# Redesigning a nanobody against a PIN domain-containing protein

The target was a PIN domain-containing protein: MSELYFFDTYAFFEIINGNLNYKKYEEVNVITTVFNLAELNYGLKKEKDEKSANEITEKYRAFLVEVTLDDVKEAMSLKIKNKQMSIPDVIGYIIAKKYNAKFLTGDKEFKDKHNVEFVK

The starting nanobody, numbered sequentially rather than by an antibody scheme, was: QLQLVESGGGLVQAGGSMRLSCAASGSVTSLFMGWHRQAPGKQRELVAAIIRDSLVYDDSVKGRFTISRDNTKNTVYLQMNSLKVEDTAVYYCARLARDYNINKLYWGQGTQVTVSS

Backbone model:
Amino acid sequence: MSELYFFDTYAFFEIINGNLNYKKYEEVNVITTVFNLAELNYGLKKEKDEKSANEITEKYRAFLVEVTLDDVKEAMSLKIKNKQMSIPDVIGYIIAKKYNAKFLTGDKEFKDKHNVEFVK
Amino acid sequence: QLQLVESGGGLVQAGGSMRLSCAASGSVTSLFMGWHRQAPGKQRELVAAIIRDSLVYDDSVKGRFTISRDNTKNTVYLQMNSLKVEDTAVYYCARLARDYNINKLYWGQGTQVTVSS
């Protein structure tokens, strides 16, 4: 029995790197966006070879959900009020709200936001 | 194309009950099926969902609403008890389905629920 989580890019990296504080999130239901997987793939390509980065990223294809233009418009309204937050993060946060998913992040900017699970 | 058809809405007195149904015409995932509602001038908000085998409810409806499914009819239900005027909204069913290489949330046309005092 598990709840639904939106994984931001930080969460993916912490799980891949074996952070014990993230171990319980290996068994939850997950959604994410192509923008988060873009950041993951880029970060992995900096640390590993291209083939490994692509293979690791491909494992998460099943977690992708569509981002519509209406989602983007709502996210940018949040972005303008919180200019320090990255575009992928505000989009992910709005997508998480849409599904009543917990936004799983290590980014302090989200620590006190509604329905956020902040884990370092 | 996946189509979702809601039924069961209408007018009901406060304290009453109503059941909404949502039939799907096609293949859907089991990851997410749910009900959202939109009151006039407000954003569409999640009311209840089945996430794989888990049930999720907004706090405002917990204990009053029950979501369920009948897989043989490819249909999701929302049983609404102890209805309040605040529950007045257009109710939309939503179901996640794979469309090519991405999971996409499909919406029904909506059904009006009006709760009178």

All structures and changes in binding were computed, and none was checked by measurement.

## V56S and Y100G

The binder's Val56, in CDR2, only grazed target Asn100, while its Tyr100, in CDR3, made no lasting contact. Replacing them with serine and glycine increased predicted affinity, and this variant became the running best.

Ser56 hydrogen-bonded to target Asn100, and binder Asn101 settled against target Arg61. A hydroxyl probably suited the asparagine amide better than valine had, and glycine may have let CDR3 adjust, but neither replacement was tested alone.

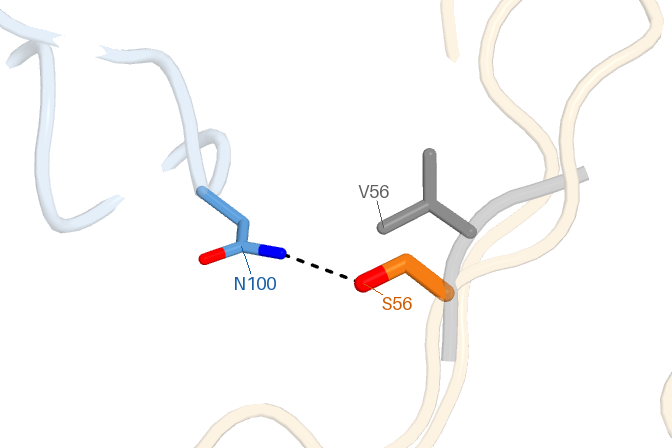
V56S beside target Asn100, with the old side chain in gray, the new one in orange and the target in blue. Only one of the repeated predictions is pictured each time, with dashes for its possible hydrogen bonds; some don't hold up in repeat predictions, and the text doesn't count them.

## I102L, K104S and L105G

In CDR3, Ile102 lay against target Leu64, Val65 and Glu66, Lys104 against target Glu66, and Leu105 against target Lys98 and Tyr99. With leucine, serine and glycine in their places, predicted affinity decreased sharply.

No reliable binding pose emerged. Shortening two side chains and reshaping another probably removed much of the loop's support.

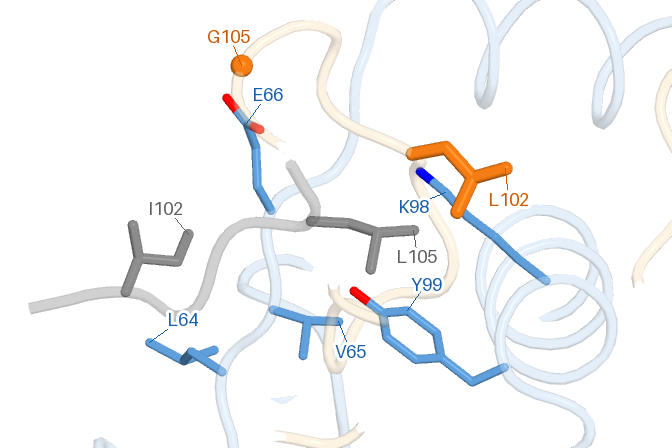
I102L and L105G overlaid on the earlier design's pose, with target Leu64, Val65, Glu66, Lys98 and Tyr99.

## T29D and F32W

Both replacements fell in CDR1, where Thr29 had no persistent contact and Phe32 rested on target Tyr99. The variant outperformed the running best in silico, and both were carried forward.

Trp32 still rested on target Tyr99 and added a hydrogen bond to its backbone. Tryptophan has a ring NH that phenylalanine lacks, making it the likelier contributor. Asp29 made no steady contact, although an effect of its charge could not be excluded.

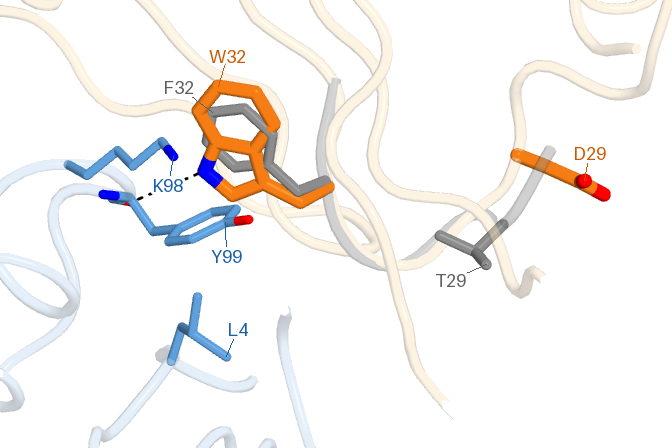
F32W and T29D, shown with target Leu4, Lys98 and Tyr99.

## V28S, R52K and S54W

Val28 in CDR1 had no regular partner on the target. In CDR2, Arg52 leaned on and hydrogen-bonded to target Asn29, and Ser54 bonded to the backbone of target Ser2. Predicted affinity was lower after the three replacements.

Lys52 preserved arginine's contacts, whereas Trp54 exchanged the hydrogen bond for packing against target Ser2 and Glu3. Binder Ile51 reached target Asn29, but binder Leu105 left target Lys98. The extra packing may not have repaid these losses.

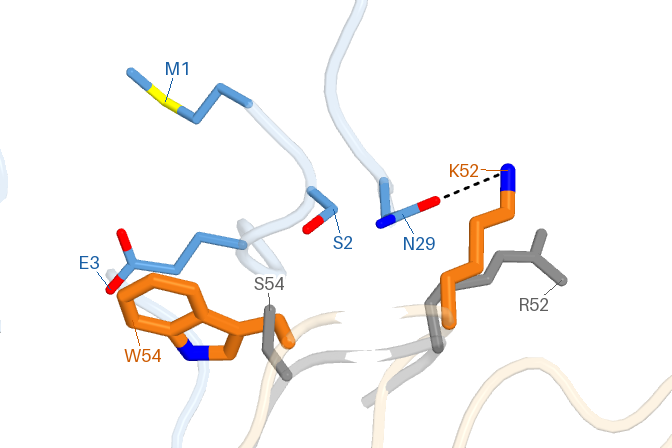
S54W and R52K near target Met1, Ser2, Glu3 and Asn29.

## S30A and S54W

This variant put alanine at CDR1 Ser30, which lacked a stable contact, and tryptophan at Ser54, which bonded to the backbone of target Ser2. It underperformed the running best in silico.

Trp54 again lay against target Ser2 and Glu3 without the bond, and binder Leu105 again lost target Lys98. The repeated pattern pointed to S54W, perhaps because a bulky ring gained little from the target's largely polar N-terminus.

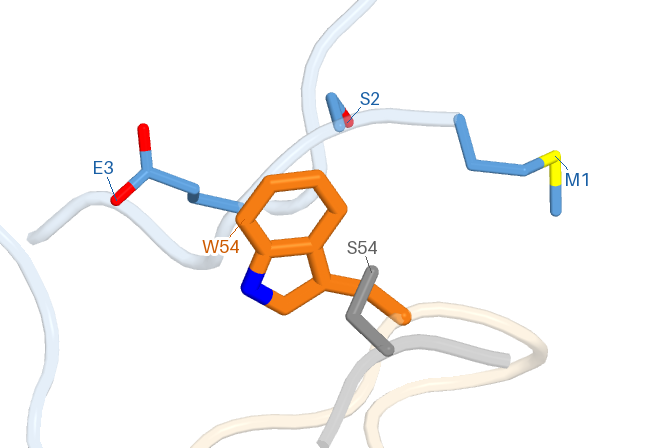
S54W beside target Met1, Ser2 and Glu3.

## W32L and N101G

Binder Trp32, which packed against target Tyr99 and bonded to its backbone, became leucine. Binder Asn101, which touched target Arg61, became glycine. Predicted affinity decreased.

Leu32 only brushed target Leu4 and Tyr99, and Gly101 scarcely reached Arg61. Binder Ile51 and Arg98 picked up target Asn29 and Ala62, respectively, while binder Leu105 lost target Lys98. Both smaller residues probably left useful surface uncovered.

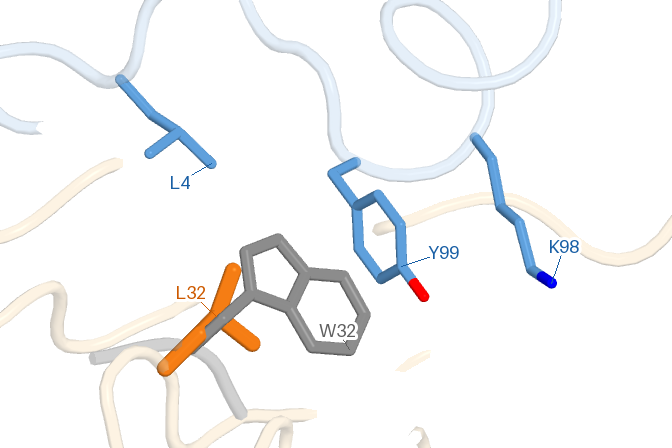
W32L with target Leu4, Lys98 and Tyr99.

## L31H and L96W

Leu31 in CDR1 contacted target Leu4 and Asn29, and Leu96 in CDR3 contacted target Val65 and Tyr99. Replacing them with histidine and tryptophan gave a much lower predicted affinity.

The nanobody could not be placed on the target with confidence. Tryptophan may have been too large for the space, and histidine too polar beside target Leu4.

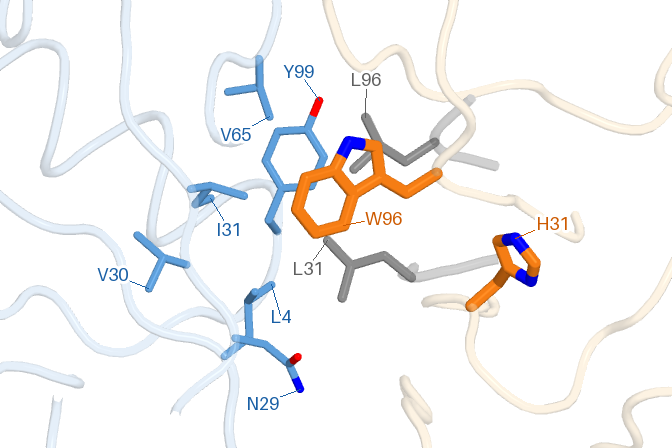
L96W and L31H among target Leu4, Asn29, Ile31, Val65 and Tyr99.

## W32P, S54R and S56R

Binder Trp32, Ser54 and Ser56 each made a hydrogen bond, to target Tyr99, Ser2 and Asn100, respectively. The variant with proline and two arginines underperformed by a wide margin in silico.

Its binding geometry remained uncertain. Proline offers neither an aromatic face nor a hydrogen-bond donor, and the long arginines may have crowded sites that had accommodated serine.

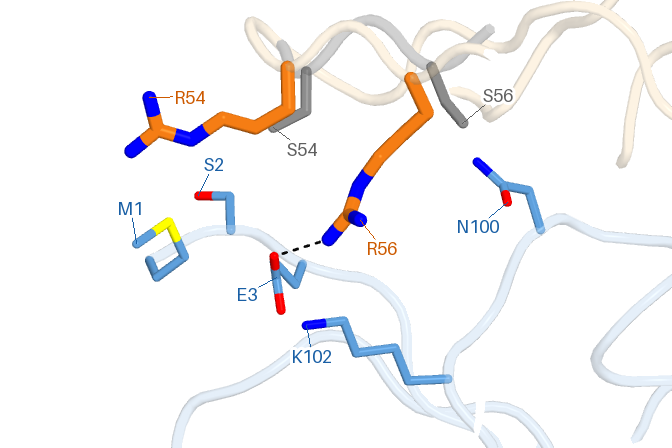
S56R and S54R with target Met1, Ser2, Glu3, Asn100 and Lys102.

## I51F, L96Y and I102H

Rings replaced three aliphatic binder residues: Ile51, which touched target Leu4; Leu96, which touched target Val65 and Tyr99; and Ile102, which spanned target Leu64 to Glu66. Predicted affinity decreased steeply.

There was no dependable model of the complex to inspect. Flat, rigid rings plausibly fitted these sites less well than branched side chains had.

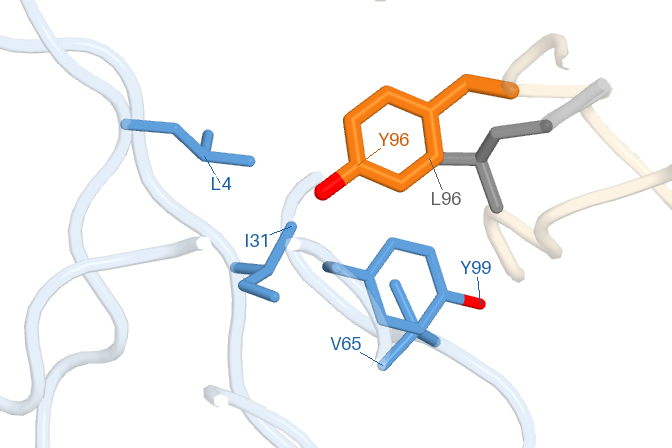
L96Y near target Leu4, Ile31, Val65 and Tyr99.

## W32F, R52M and S54D

Before these replacements, binder Trp32 and Ser54 bonded to the target backbone at Tyr99 and Ser2, and binder Arg52 bonded to target Asn29. The variant's predicted affinity was far lower than that of the running best.

All three bonds disappeared. Phe32 still lay on target Tyr99 and Met52 packed against target Ser2 and Asn29, but Asp54 merely skimmed target Glu3, and binder Leu105 lost target Lys98. The missing bonds, possibly with repulsion between the two acids, offered a likely explanation.

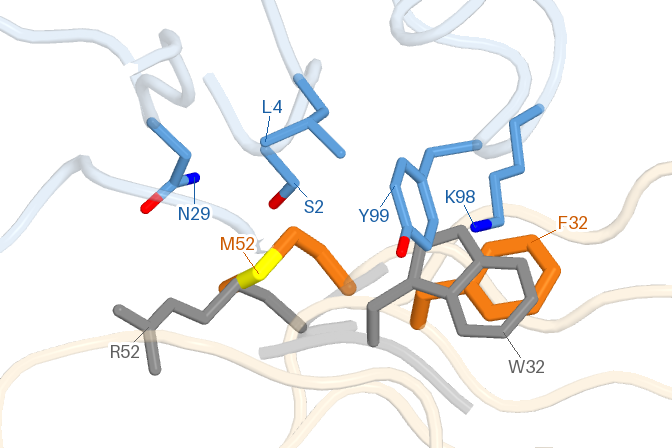
W32F and R52M with target Ser2, Leu4, Asn29, Lys98 and Tyr99.

## W32I and N103L

Isoleucine replaced binder Trp32, the partner of target Tyr99, and leucine replaced Asn103 in CDR3. Asn103 had bonded through its side chain to the backbone of target Ala62 and Leu64, paired its main chain with target Leu64 and Glu66, and touched target Val65. Predicted affinity decreased.

Leu103 retained the pairing and packing but lost the side-chain bonds. Ile32 contacted target Leu4 and Tyr99 without a hydrogen bond, and binder Leu105 left target Lys98. A new bond from binder Arg98 to the backbone of target Ala62 apparently did not compensate.

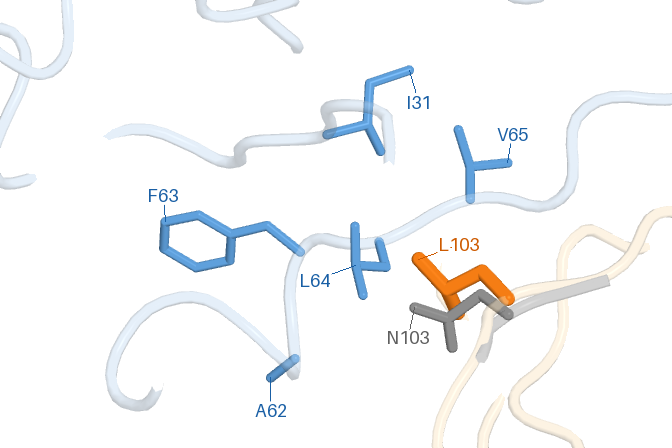
N103L beside target Ile31, Ala62, Phe63, Leu64 and Val65.

## W32Y, R52Y and S56V

Tyrosines replaced binder Trp32 and Arg52, hydrogen-bond partners of target Tyr99 and Asn29. Binder Ser56, the partner of target Asn100, returned to valine. In silico, this combination greatly underperformed the running best.

No convincing pose was found. Valine could not supply serine's bond, and the tyrosines may have held their hydroxyls in unsuitable places.

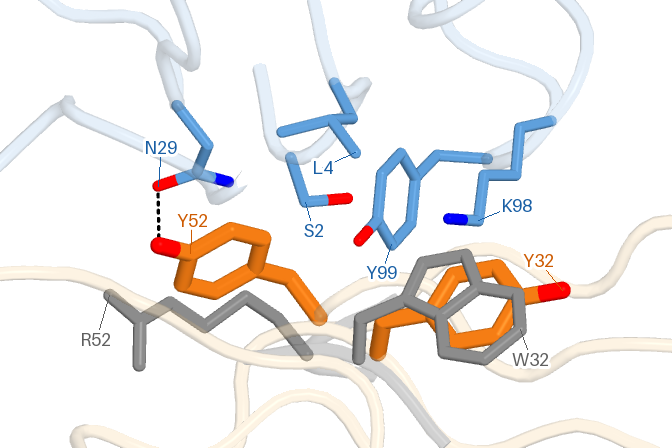
W32Y and R52Y near target Ser2, Leu4, Asn29, Lys98 and Tyr99.

## R52L, S56H and N103Y

Binder Arg52 and Ser56 bonded to target Asn29 and Asn100, and binder Asn103 bonded to the target backbone at Ala62, Leu64 and Glu66. With leucine, histidine and tyrosine there, predicted affinity was higher, and the variant became the running best.

Leu52 spread across target Ser2, Glu3, Leu4 and Asn29, His56 rested on target Asn100, and Tyr103 kept the main-chain pairing and the contact with target Val65. Binder Trp32 switched its hydrogen bond from target Tyr99 to Asn100, which binder Ile51 now also touched, and binder Arg98 bonded to the backbone of target Ala62. Binder Leu31 lost target Asn29, and framework Leu46 lost target Asn100.

Broader packing and rearranged bonds seemed to outweigh the side-chain bonds given up, though no single replacement could be credited.

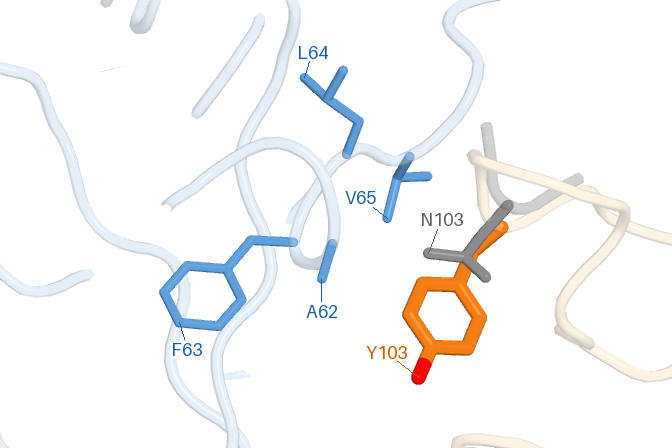
N103Y alongside target Ala62, Phe63, Leu64 and Val65.

## D53T, S54W and Y103N

In CDR2, Asp53 lightly touched target Met1 and Ser2, and Ser54 now only grazed Ser2. Binder Tyr103 paired with the backbone of target Leu64 and Glu66. Replacing all three caused a large decrease in predicted affinity.

Thr53 hardly reached target Ser2. Trp54 packed against target Met1 and Glu3 and bonded to the Ser2 backbone, while Asn103 regained its bonds to target Ala62 and Leu64. These richer contacts did not explain the result.

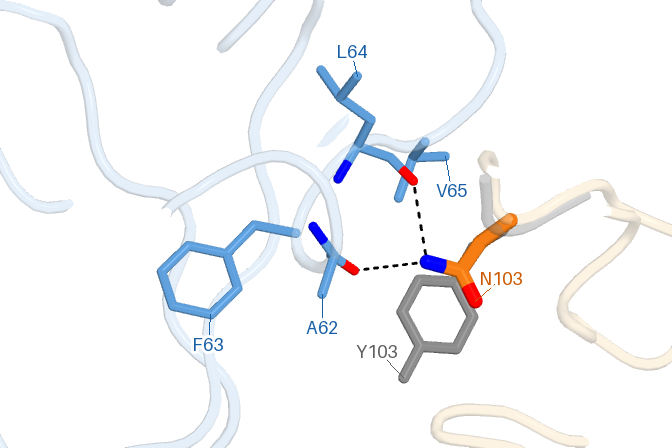
Y103N with target Ala62, Phe63, Leu64 and Val65.

## I51R, L96A and R98N

Binder Ile51 sat against target Leu4 and Asn100, binder Leu96 sat against target Val65 and Tyr99, and binder Arg98 bonded to the backbone of target Ala62. Predicted affinity was much lower with arginine, alanine and asparagine.

The variant yielded no trustworthy pose. A charge beside target Leu4, a gap left by alanine and asparagine's shorter reach could each have contributed.

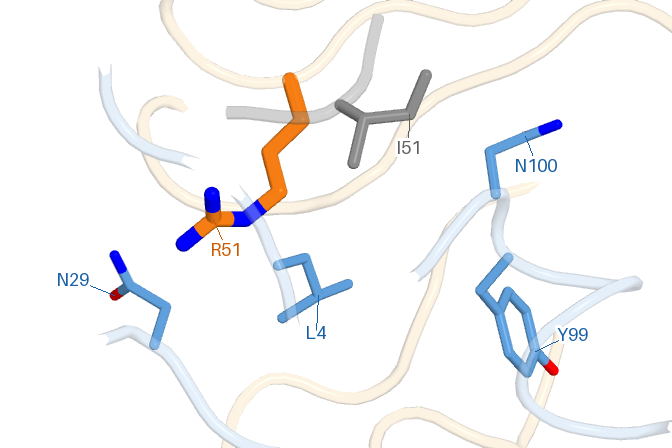
I51R overlaid on the earlier design's pose, with target Leu4, Asn29, Tyr99 and Asn100.

## S54W and H56S

Binder Ser54, in slight contact with target Ser2, became tryptophan, and binder His56, resting on target Asn100, returned to serine. The variant underperformed heavily in silico.

Trp54 bonded to the backbone of target Ser2 and touched Glu3. Ser56 did not recover its earlier bond to target Asn100, and binder Leu105 lost target Tyr99. Serine's usefulness at position 56 thus appeared to depend on the surrounding residues.

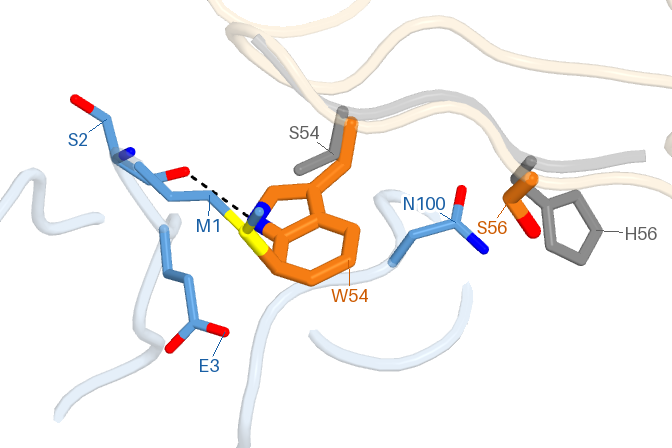
S54W and H56S with target Met1, Ser2, Glu3 and Asn100.

## S54W and Y103N

Here the replacements were at binder Ser54, which skimmed target Ser2, and binder Tyr103, which ran along target Leu64 to Glu66. Predicted affinity was lower than for the running best.

Trp54 bonded to the backbone of target Ser2 and Asn103 to that of target Ala62 and Leu64, so the contacts again gave no explanation. The decrease was smaller than when D53T accompanied this pair, suggesting that binder Asp53 mattered despite its slight contact.

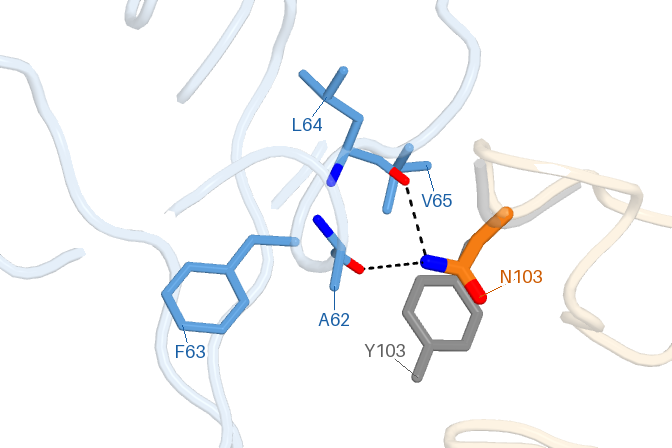
Y103N next to target Ala62, Phe63, Leu64 and Val65.

## S54W and D99G

Tryptophan replaced binder Ser54, at the edge of target Ser2, and glycine replaced CDR3 Asp99, which had no consistent contact. Predicted affinity decreased.

Trp54 lay against target Met1 and Glu3 and bonded to the Ser2 backbone, while Gly99 found no partner. The contacts did not account for the loss, but every variant containing Trp54 had now underperformed in silico, with or without that bond.

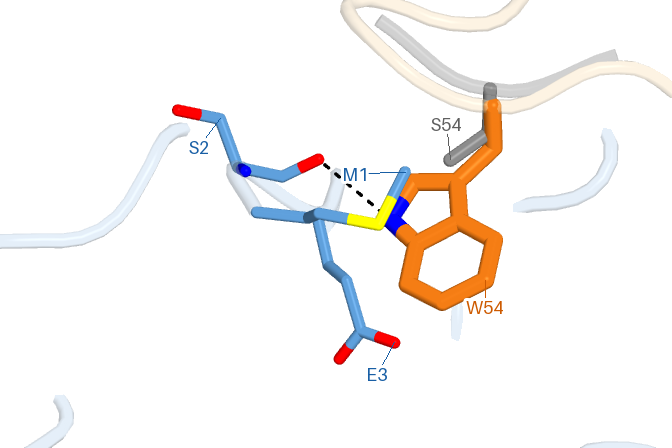
S54W near target Met1, Ser2 and Glu3.

## L31I, W32V and L96V

Binder Leu31 touched target Leu4, binder Trp32 engaged target Tyr99 and Asn100, and binder Leu96 contacted target Val65 and Tyr99. With beta-branched residues at all three positions, predicted affinity was far lower.

No pose could be assigned with confidence. The valines probably fell short of the surface around target Tyr99, and Val32 had no side-chain donor for target Asn100.

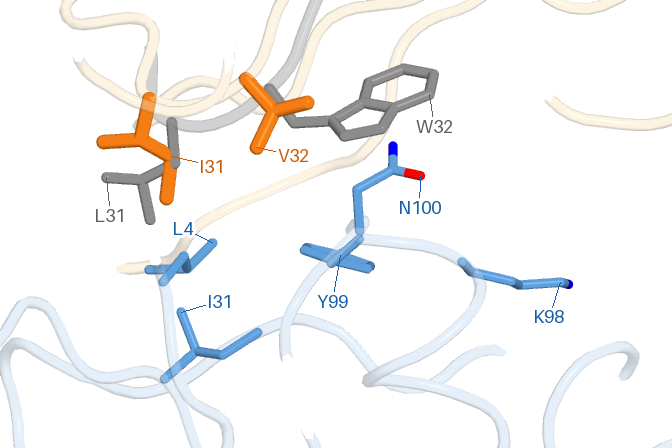
W32V and L31I with target Leu4, Ile31, Lys98, Tyr99 and Asn100.

## The overall best design

The best design carried T29D, F32W, R52L, V56H (by way of serine), Y100G and N103Y. Its interface was confidently modelled, and its predicted affinity was far higher than that of the starting nanobody.

Its sequence was: QLQLVESGGGLVQAGGSMRLSCAASGSVDSLWMGWHRQAPGKQRELVAAIILDSLHYDDSVKGRFTISRDNTKNTVYLQMNSLKVEDTAVYYCARLARDGNIYKLYWGQGTQVTVSS

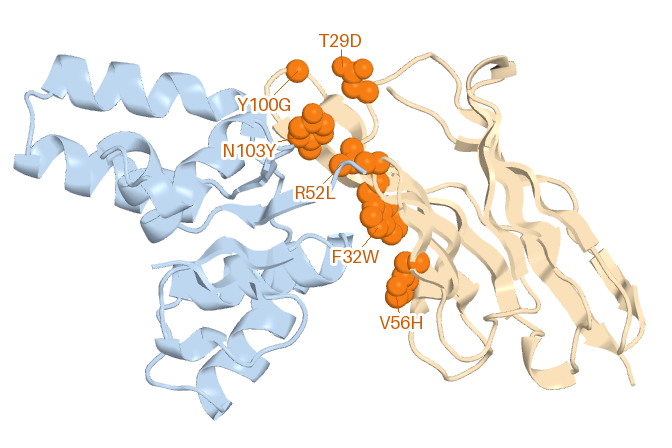
The whole final complex, with the target in pale blue, the binder in pale orange and the side chains that differ from the start as orange spheres.

## What the predictions favored

The predictions favored a CDR3 lying along target Leu64 to Glu66. Binder position 103 supplied main-chain pairing with asparagine, leucine or tyrosine, the last appearing in the best design. Ile102 and Lys104 packed on either side of it, while binder Arg98 and Asn101 reached Ala62 and Arg61 in the adjoining target helix.

Around target Leu4, Val65 and Tyr99, the preferred binder residues were medium-sized and aliphatic: Leu31, Ile51, Leu96 and Leu105. Position 32 did best with tryptophan, which combined a broad ring with a hydrogen-bond donor. In CDR2, the favored combination had leucine at 52 against the target's N-terminus and Asn29, aspartate at 53, a small serine at 54, and histidine at 56 against target Asn100.

The predictions disfavored variants that removed Trp32, put tryptophan or a charged residue at 54, or altered the aliphatic residues at 31, 51, 96, 102 or 105. Because replacements came in groups, these preferences were inferences about individual positions. Added contacts alone were a poor guide, since several variants gained hydrogen bonds and still had lower predicted affinity.